How can a binder hold a surface that mixes greasy side chains, charges and exposed backbone? This site on an archaeal riboflavin kinase poses that problem: leucine, valine and tyrosines lie among arginines, a glutamate and loops rich in glycine and serine. Covering a nonpolar patch usually pays, but a polar group that loses its water needs a new partner.

The target sequence: MRLRGKVASGLGVGRYYISREGYRRQFSERLGLDPIPGTLNLKLDRPFVLDDSDPDSIRIEGFIEEGRSFGACICRPVRIGGIRGAIVRPERTSYSATLLELVAPVNLREALGLSDGDEVEVVLEGPGDKERRR

Our starting design, a helical minibinder of 88 residues: NKELIKEIDVLADELMKVVAEGKDKKLAKKLIKKIAKLIRKVKRNGGTDEDLSEIKFIIIGKAEKYGIHDMSEVRVVLDQVVKEVMEN

The predicted pose of the binder on its target:
Amino acid sequence: MRLRGKVASGLGVGRYYISREGYRRQFSERLGLDPIPGTLNLKLDRPFVLDDSDPDSIRIEGFIEEGRSFGACICRPVRIGGIRGAIVRPERTSYSATLLELVAPVNLREALGLSDGDEVEVVLEGPGDKERRR
Amino acid sequence: NKELIKEIDVLADELMKVVAEGKDKKLAKKLIKKIAKLIRKVKRNGGTDEDLSEIKFIIIGKAEKYGIHDMSEVRVVLDQVVKEVMEN
């Protein structure tokens, strides 16, 4: 499955949240991913929303860190320009169905030479890839 | 852009006070739209990634000031600001 959208501004909440140990540990354990603190936001051509009913979705559980509670996220492994990353959708969010948030082990803007408004394709990984990550 | 970020600081304080009280969703939405408008001005004026990061930390810091410990609730507010910036 392929999603297509345009790079949106760098106002994503990702640096603060992706830097949390509770999220980072689970990205490693559950997705085999070590994302940099930050996210790439896309404005999609067509609506797309992850939820728990997707068998290829991976749940990141909520946790408490330094007296603050952090919510669960639904994730899906993807490739962006051949780079392995993940879609991250907080279980509780105000994002519309046309906003997509991506994490990756590298800065996607730098690695792929992306600027705001550039079109990007996201390839969702299939069930076979999940079996290999165990 | 320092004056715009100072205005954002003031509005973020009001926003998080309203969010912490939980009684006036219409005012919270209005404040979010005002903040988003100012963020668009910062971006138009050549605002850097550091400027945008500072704005996010200002908003998170205001949540802490008013005793909001549910960071999923803060995330919802931040996502609303992002949505308003990107949709206009």

All structures and binding effects here are computed, and would need experiments to confirm them. Each trial makes a mutation in the parent sequence, meaning the best design so far, and is judged against it.

Is the Val76Lys variant going to bind the target worse?

Prediction: Yes, far worse. On the binder's fourth helix, Val76 rests against target Arg92, while its backbone hydrogen-bonds to target Ser94. The variant has no reliable bound structure, so we can only infer that a long, positive side chain is a poor neighbour for that arginine. We keep valine.

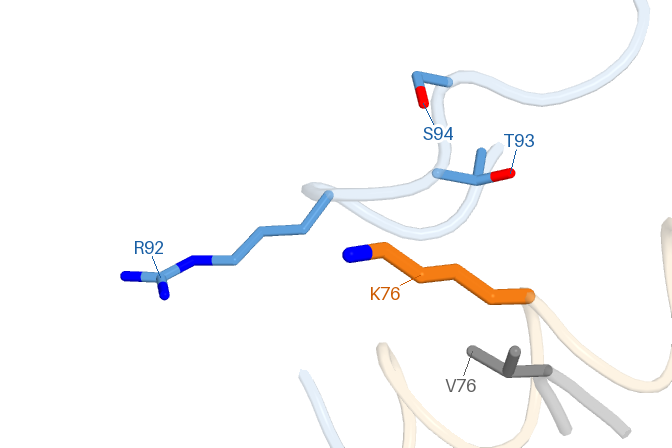
Val76Lys is shown with the old side chain in gray, the new one in orange, and target Arg92, Thr93 and Ser94 in blue. In every panel, a dashed line is a polar contact in that particular model; some don't hold up in repeat predictions, and the text doesn't count them.

Suppose we can only afford variants that improve binding. Does Ile60Phe qualify?

Prediction: It doesn't; expected binding drops sharply. Ile60, on the binder's third helix, lies against target Tyr16. Two aromatic rings might seem natural partners, but the variant cannot be placed on the target with confidence. Perhaps the space is too tight for a rigid ring. Isoleucine stays.

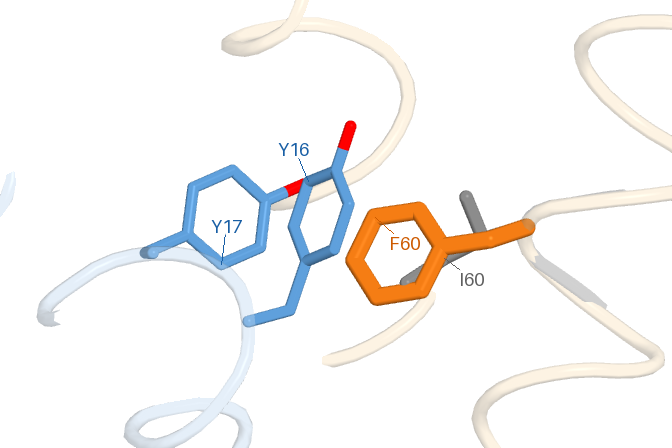
Ile60Phe is laid onto the parent's pose, beside target Tyr16 and Tyr17.

Would Arg75Ile strengthen the binder's grip?

Prediction: No, it weakens the modelled grip. From the fourth helix, Arg75 touches target Val13, Tyr17 and Pro90 and forms a salt bridge with Glu101. Isoleucine yields no trustworthy pose. It offers nonpolar surface, but presumably lacks the reach and charge this position needs, so arginine remains.

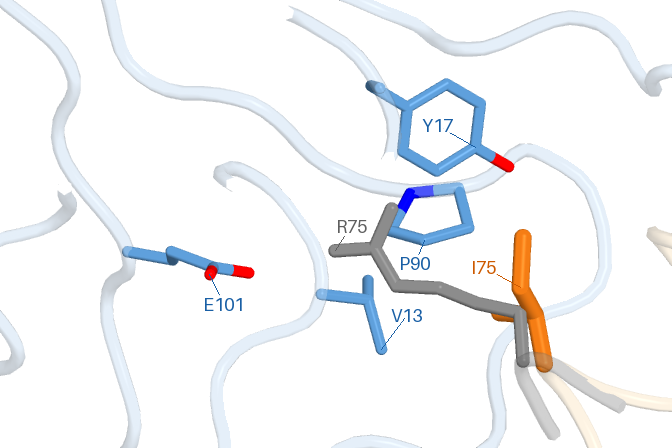
Arg75Ile appears with target Val13, Tyr17, Pro90 and Glu101.

Will Leu78Trp make binding worse?

Prediction: Yes, much worse. Leu78, also on the fourth helix, makes a hydrophobic contact with target Val13. With tryptophan, no convincing complex emerges. A plausible reading is that the bulky indole keeps the helix from settling against the target. The parent sequence stands.

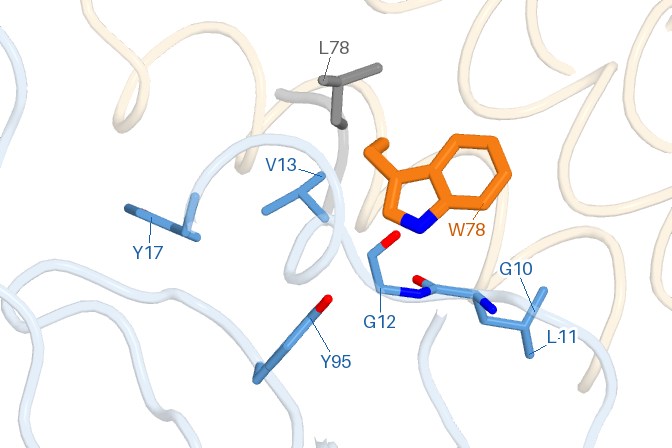
Leu78Trp is drawn near target Gly10 through Val13, Tyr17 and Tyr95.

If only improvements are worth making, does Ile60Val make the cut?

Prediction: It doesn't; computed binding is flat. Valine is one carbon smaller and still meets target Tyr16, while contacts elsewhere come and go. This position appears to tolerate a little trimming better than it tolerates a ring. With nothing gained, we retain isoleucine.

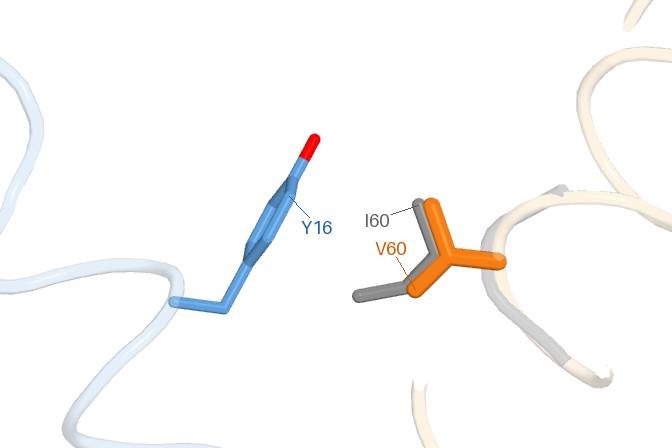
Ile60Val is shown next to target Tyr16.

Would Lys83Gln tighten the binder's hold?

Prediction: Yes, predicted binding strengthens greatly. Lys83, toward the end of the fourth helix, only grazes target Ser94. Glutamine hydrogen-bonds to the backbone of target Ser94 and Ser96 and nestles against Tyr95 and Leu99. Its neutral amide can both donate and accept hydrogen bonds, which probably suits this loop better than lysine's charged tip.

Nearby, the backbones of binder Gln80 and Met86 gain hydrogen bonds to target Ser94 and Lys43, respectively, though some packing is lost elsewhere. Lys83Gln enters the parent sequence.

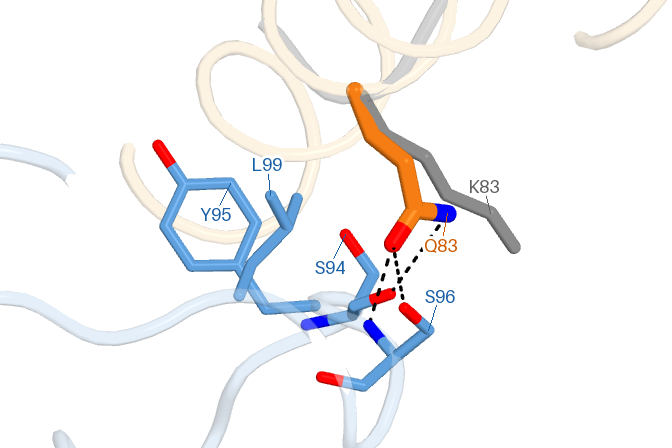
Lys83Gln is drawn with target Ser94, Tyr95, Ser96 and Leu99.

Is the Leu78Met variant going to bind less well?

Prediction: Yes, less well. Methionine touches target Val13 just as leucine does, so that contact alone does not explain the decline. Among other shifts, binder Met86 loses its hold on target Asn41 and Lys43. Taken with the tryptophan trial, this suggests that leucine's shape matters as well as its hydrophobicity. We keep Leu78.

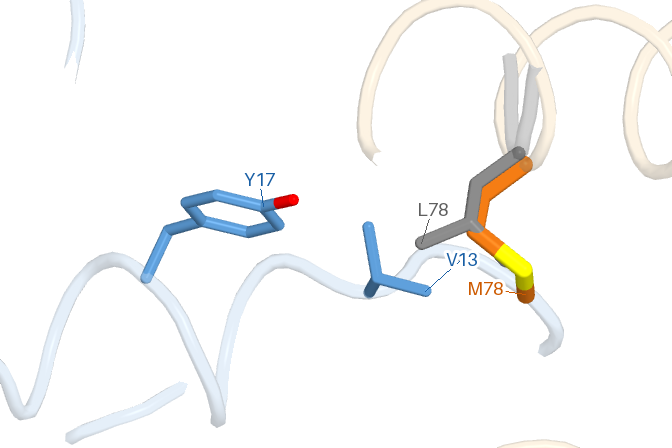
Leu78Met appears beside target Val13 and Tyr17.

Our budget covers only better binders. Does Glu50Asp qualify?

Prediction: It doesn't; expected binding hardly moves. In this comparison, neither acid at this third-helix position keeps a lasting contact with the target. Shortening the side chain while preserving its charge seems to change little that the target can feel, and glutamate stays.

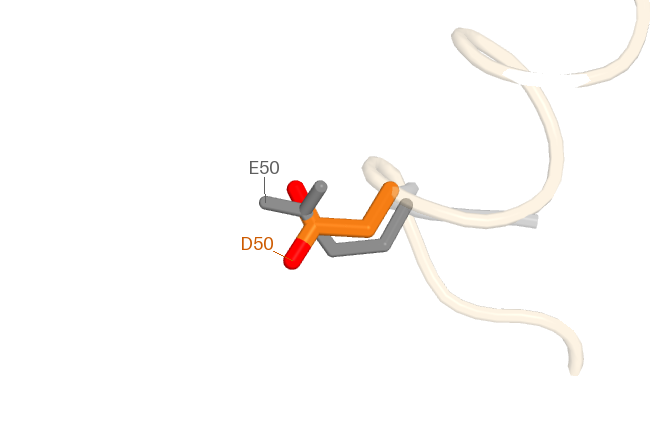
Glu50Asp is shown with no target residue close enough to draw.

Would Arg75Leu give a firmer grip?

Prediction: No, the modelled grip is far weaker. In the parent, Arg75 lies along target Val13 and Tyr17 and pairs with Glu101; with leucine, the binder's placement becomes uncertain. Both aliphatic replacements fare poorly, which points to a need for arginine's length, its charge or both. Arg75 is retained.

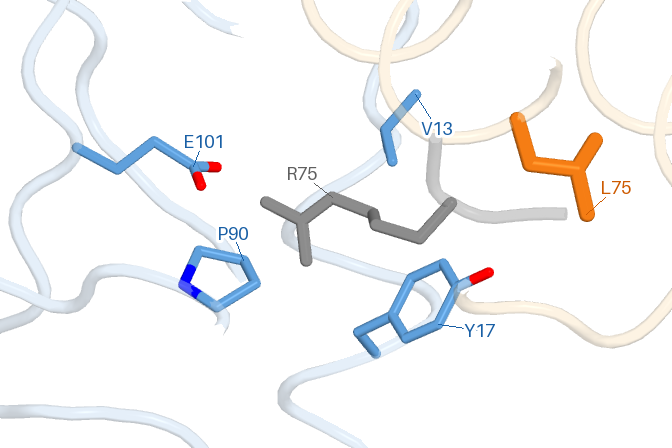
Arg75Leu is laid onto the parent's pose, among target Val13, Tyr17, Pro90 and Glu101.

Does Met71Ser leave us with a weaker binder?

Prediction: Yes, a far weaker one. At the start of the fourth helix, Met71 fits among target Tyr16, Arg68, Ser69 and Phe70, and its backbone hydrogen-bonds to Tyr17 and Ser69. Serine could in principle keep those backbone bonds, yet it gives no dependable pose. The likely loss is the packing of methionine's long side chain, which we keep.

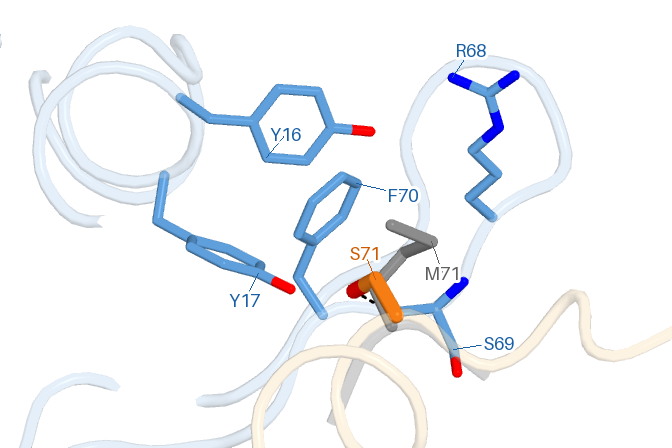
Met71Ser is drawn with target Tyr16, Tyr17, Arg68, Ser69 and Phe70.

If we pay only for gains in binding, is Ser72Ala worth ordering?

Prediction: It isn't; computed binding is level. Ser72, early in the fourth helix, leans on target Arg92, and alanine does the same. The hydroxyl therefore looks dispensable, but removing it brings no benefit, and the parent sequence is unchanged.

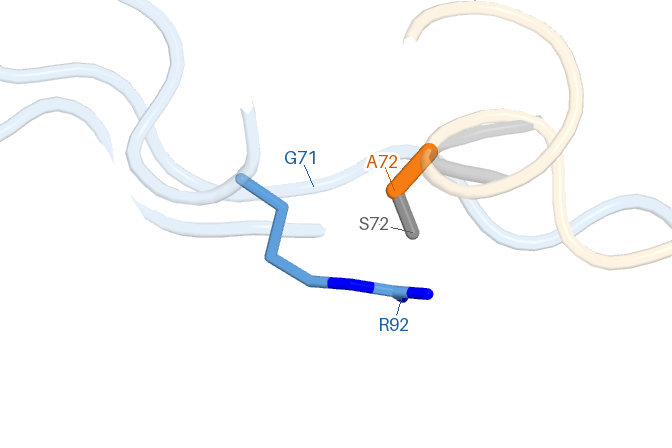
Ser72Ala appears alongside target Gly71 and Arg92.

Would Glu64Lys strengthen the interaction?

Prediction: No, modelled binding stays roughly where it was. Glu64, on the third helix, forms a salt bridge with target Arg68. Lysine lies against that same arginine, bringing like charges together. Perhaps water screens the charges, or the packing offsets the repulsion; either way, this bridge appears to contribute little. Glutamate remains.

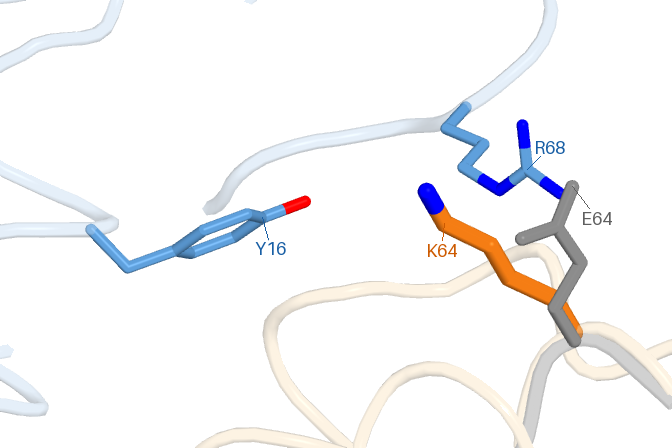
Glu64Lys is shown near target Tyr16 and Arg68.

Is Val76Ser going to bind the target worse?

Prediction: Yes, by a wide margin. Serine preserves the backbone hydrogen bond to target Ser94 but gives up valine's packing against Arg92. Binder Gln80 and Gln83 also lose their hydrogen bonds to target Ser94. Since both lysine and serine do badly, a compact nonpolar side chain seems to help seat the helix along this loop. Valine stays.

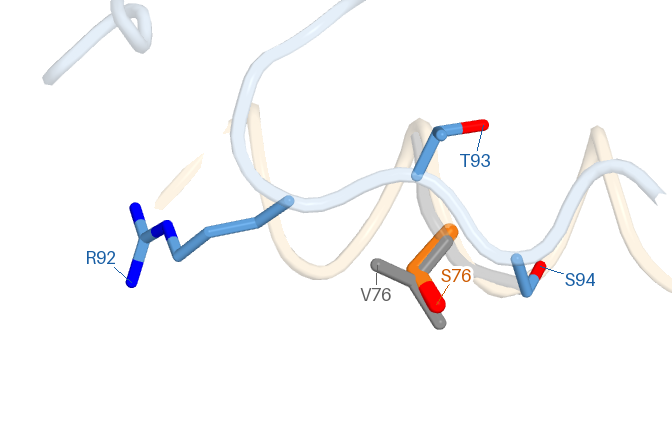
Val76Ser is drawn beside target Arg92, Thr93 and Ser94.

With funds only for stronger binders, should we make Phe57Met?

Prediction: No; expected binding is about the same. Phe57, on the third helix, rests on target Tyr16, which methionine scarcely reaches. Meanwhile, binder Lys56 picks up a contact with target Val13. The ring's contribution may be small or may be compensated, and we keep phenylalanine.

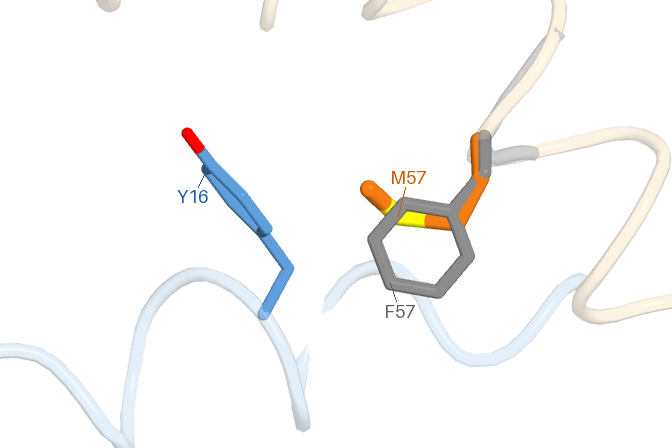
Phe57Met appears with target Tyr16.

Would Val82Ser strengthen how the binder grips the target?

Prediction: Yes, it strengthens the computed grip. Val82, on the fourth helix, sits against target Leu11 and Tyr95. Serine instead hydrogen-bonds to the backbone of Leu11. Binder Met86 gains contacts with target Gly10 and Tyr95, although binder Leu52 loses touch with Leu11. A small hydroxyl that satisfies the loop's backbone apparently outweighs the packing given up. Val82Ser joins Lys83Gln in the parent sequence.

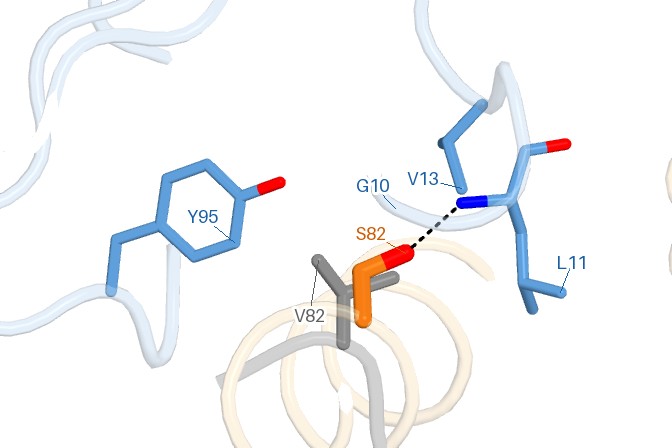
Val82Ser is shown among target Gly10, Leu11, Val13 and Tyr95.

Will the Lys56Val variant bind worse?

Prediction: No, better. Lys56, on the third helix, hydrogen-bonds to the backbone of target Gly12 and touches Tyr16. Valine trades these interactions for packing against target Leu11, and binder Leu52 regains its own contact there, amid other shifts. The gain plausibly comes from enclosing that leucine in a fuller hydrophobic cluster. We carry Lys56Val forward.

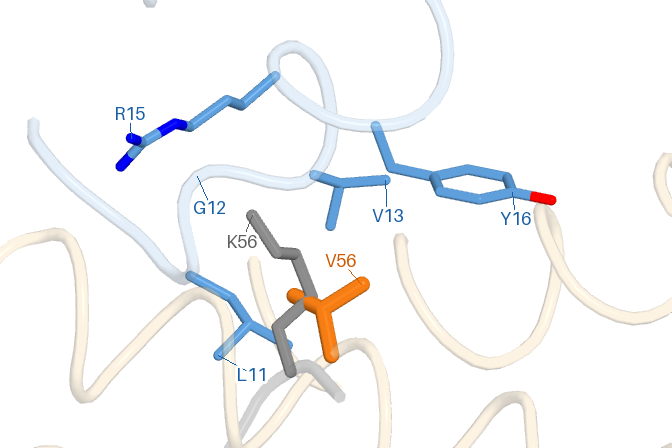
Lys56Val is drawn with target Leu11, Gly12, Val13, Arg15 and Tyr16.

In this new parent sequence, does Phe57Met earn a place in a budget reserved for improvements?

Prediction: It doesn't; modelled binding is flat again. This time methionine maintains the contact that phenylalanine makes with target Tyr16. The outcome is similar whether that contact persists or fades, suggesting that it carries little weight. Phe57 stays.

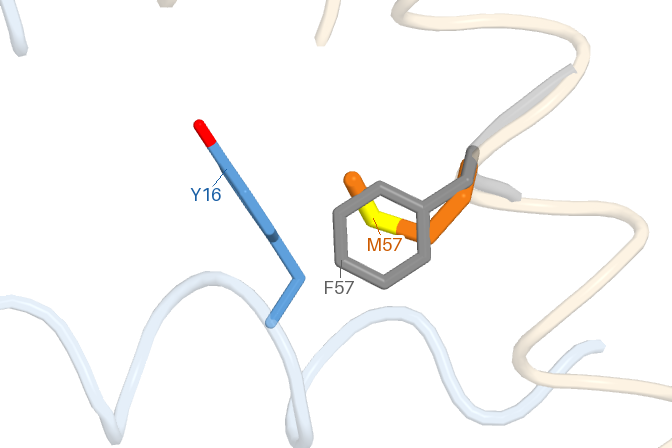
Phe57Met is shown beside target Tyr16.

The best design of the series is Lys56Val/Val82Ser/Lys83Gln, which has a confidently modelled interface and is predicted to bind far better than the start.

Its sequence: NKELIKEIDVLADELMKVVAEGKDKKLAKKLIKKIAKLIRKVKRNGGTDEDLSEIVFIIIGKAEKYGIHDMSEVRVVLDQVSQEVMEN

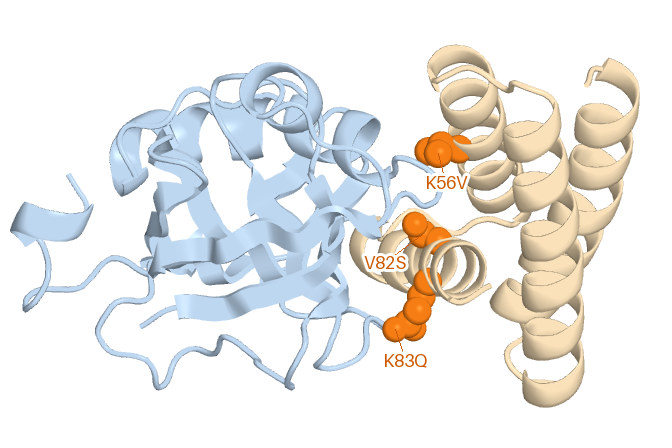
The whole final complex shows the target in pale blue and the binder in pale orange, with side chains that differ from the start as orange spheres.

So what does this target want from a binder? The predictions favor an interface carried mainly by the fourth helix. Binder Met71 supplies a long nonpolar side chain between target Tyr16 and the Arg68 to Phe70 strand. Binder Arg75 combines reach with a positive charge for target Glu101. Compact Val76 suits target Arg92, and Leu78 suits target Val13 better than either alternative tried.

Where the target's loops expose backbone, the predictions favor neutral hydrogen-bonding partners: serine at binder position 82 for target Leu11, and glutamine at 83 for target Ser94 and Ser96. The side chain of that same Leu11 is better served by nonpolar neighbours, including valine at binder position 56. At position 60, a branched aliphatic residue, isoleucine or valine, fits target Tyr16. Binder positions 50, 57, 64 and 72 are largely indifferent to the mutations tried.

To preserve predicted binding, avoid large rings at binder positions 60 and 78, methionine at 78, aliphatic replacements for Arg75, serine at 71, and lysine or serine at 76. Because serine helps at 82 and hurts at 71 and 76, choose each side chain by whether it faces backbone that needs a partner or a surface that needs covering.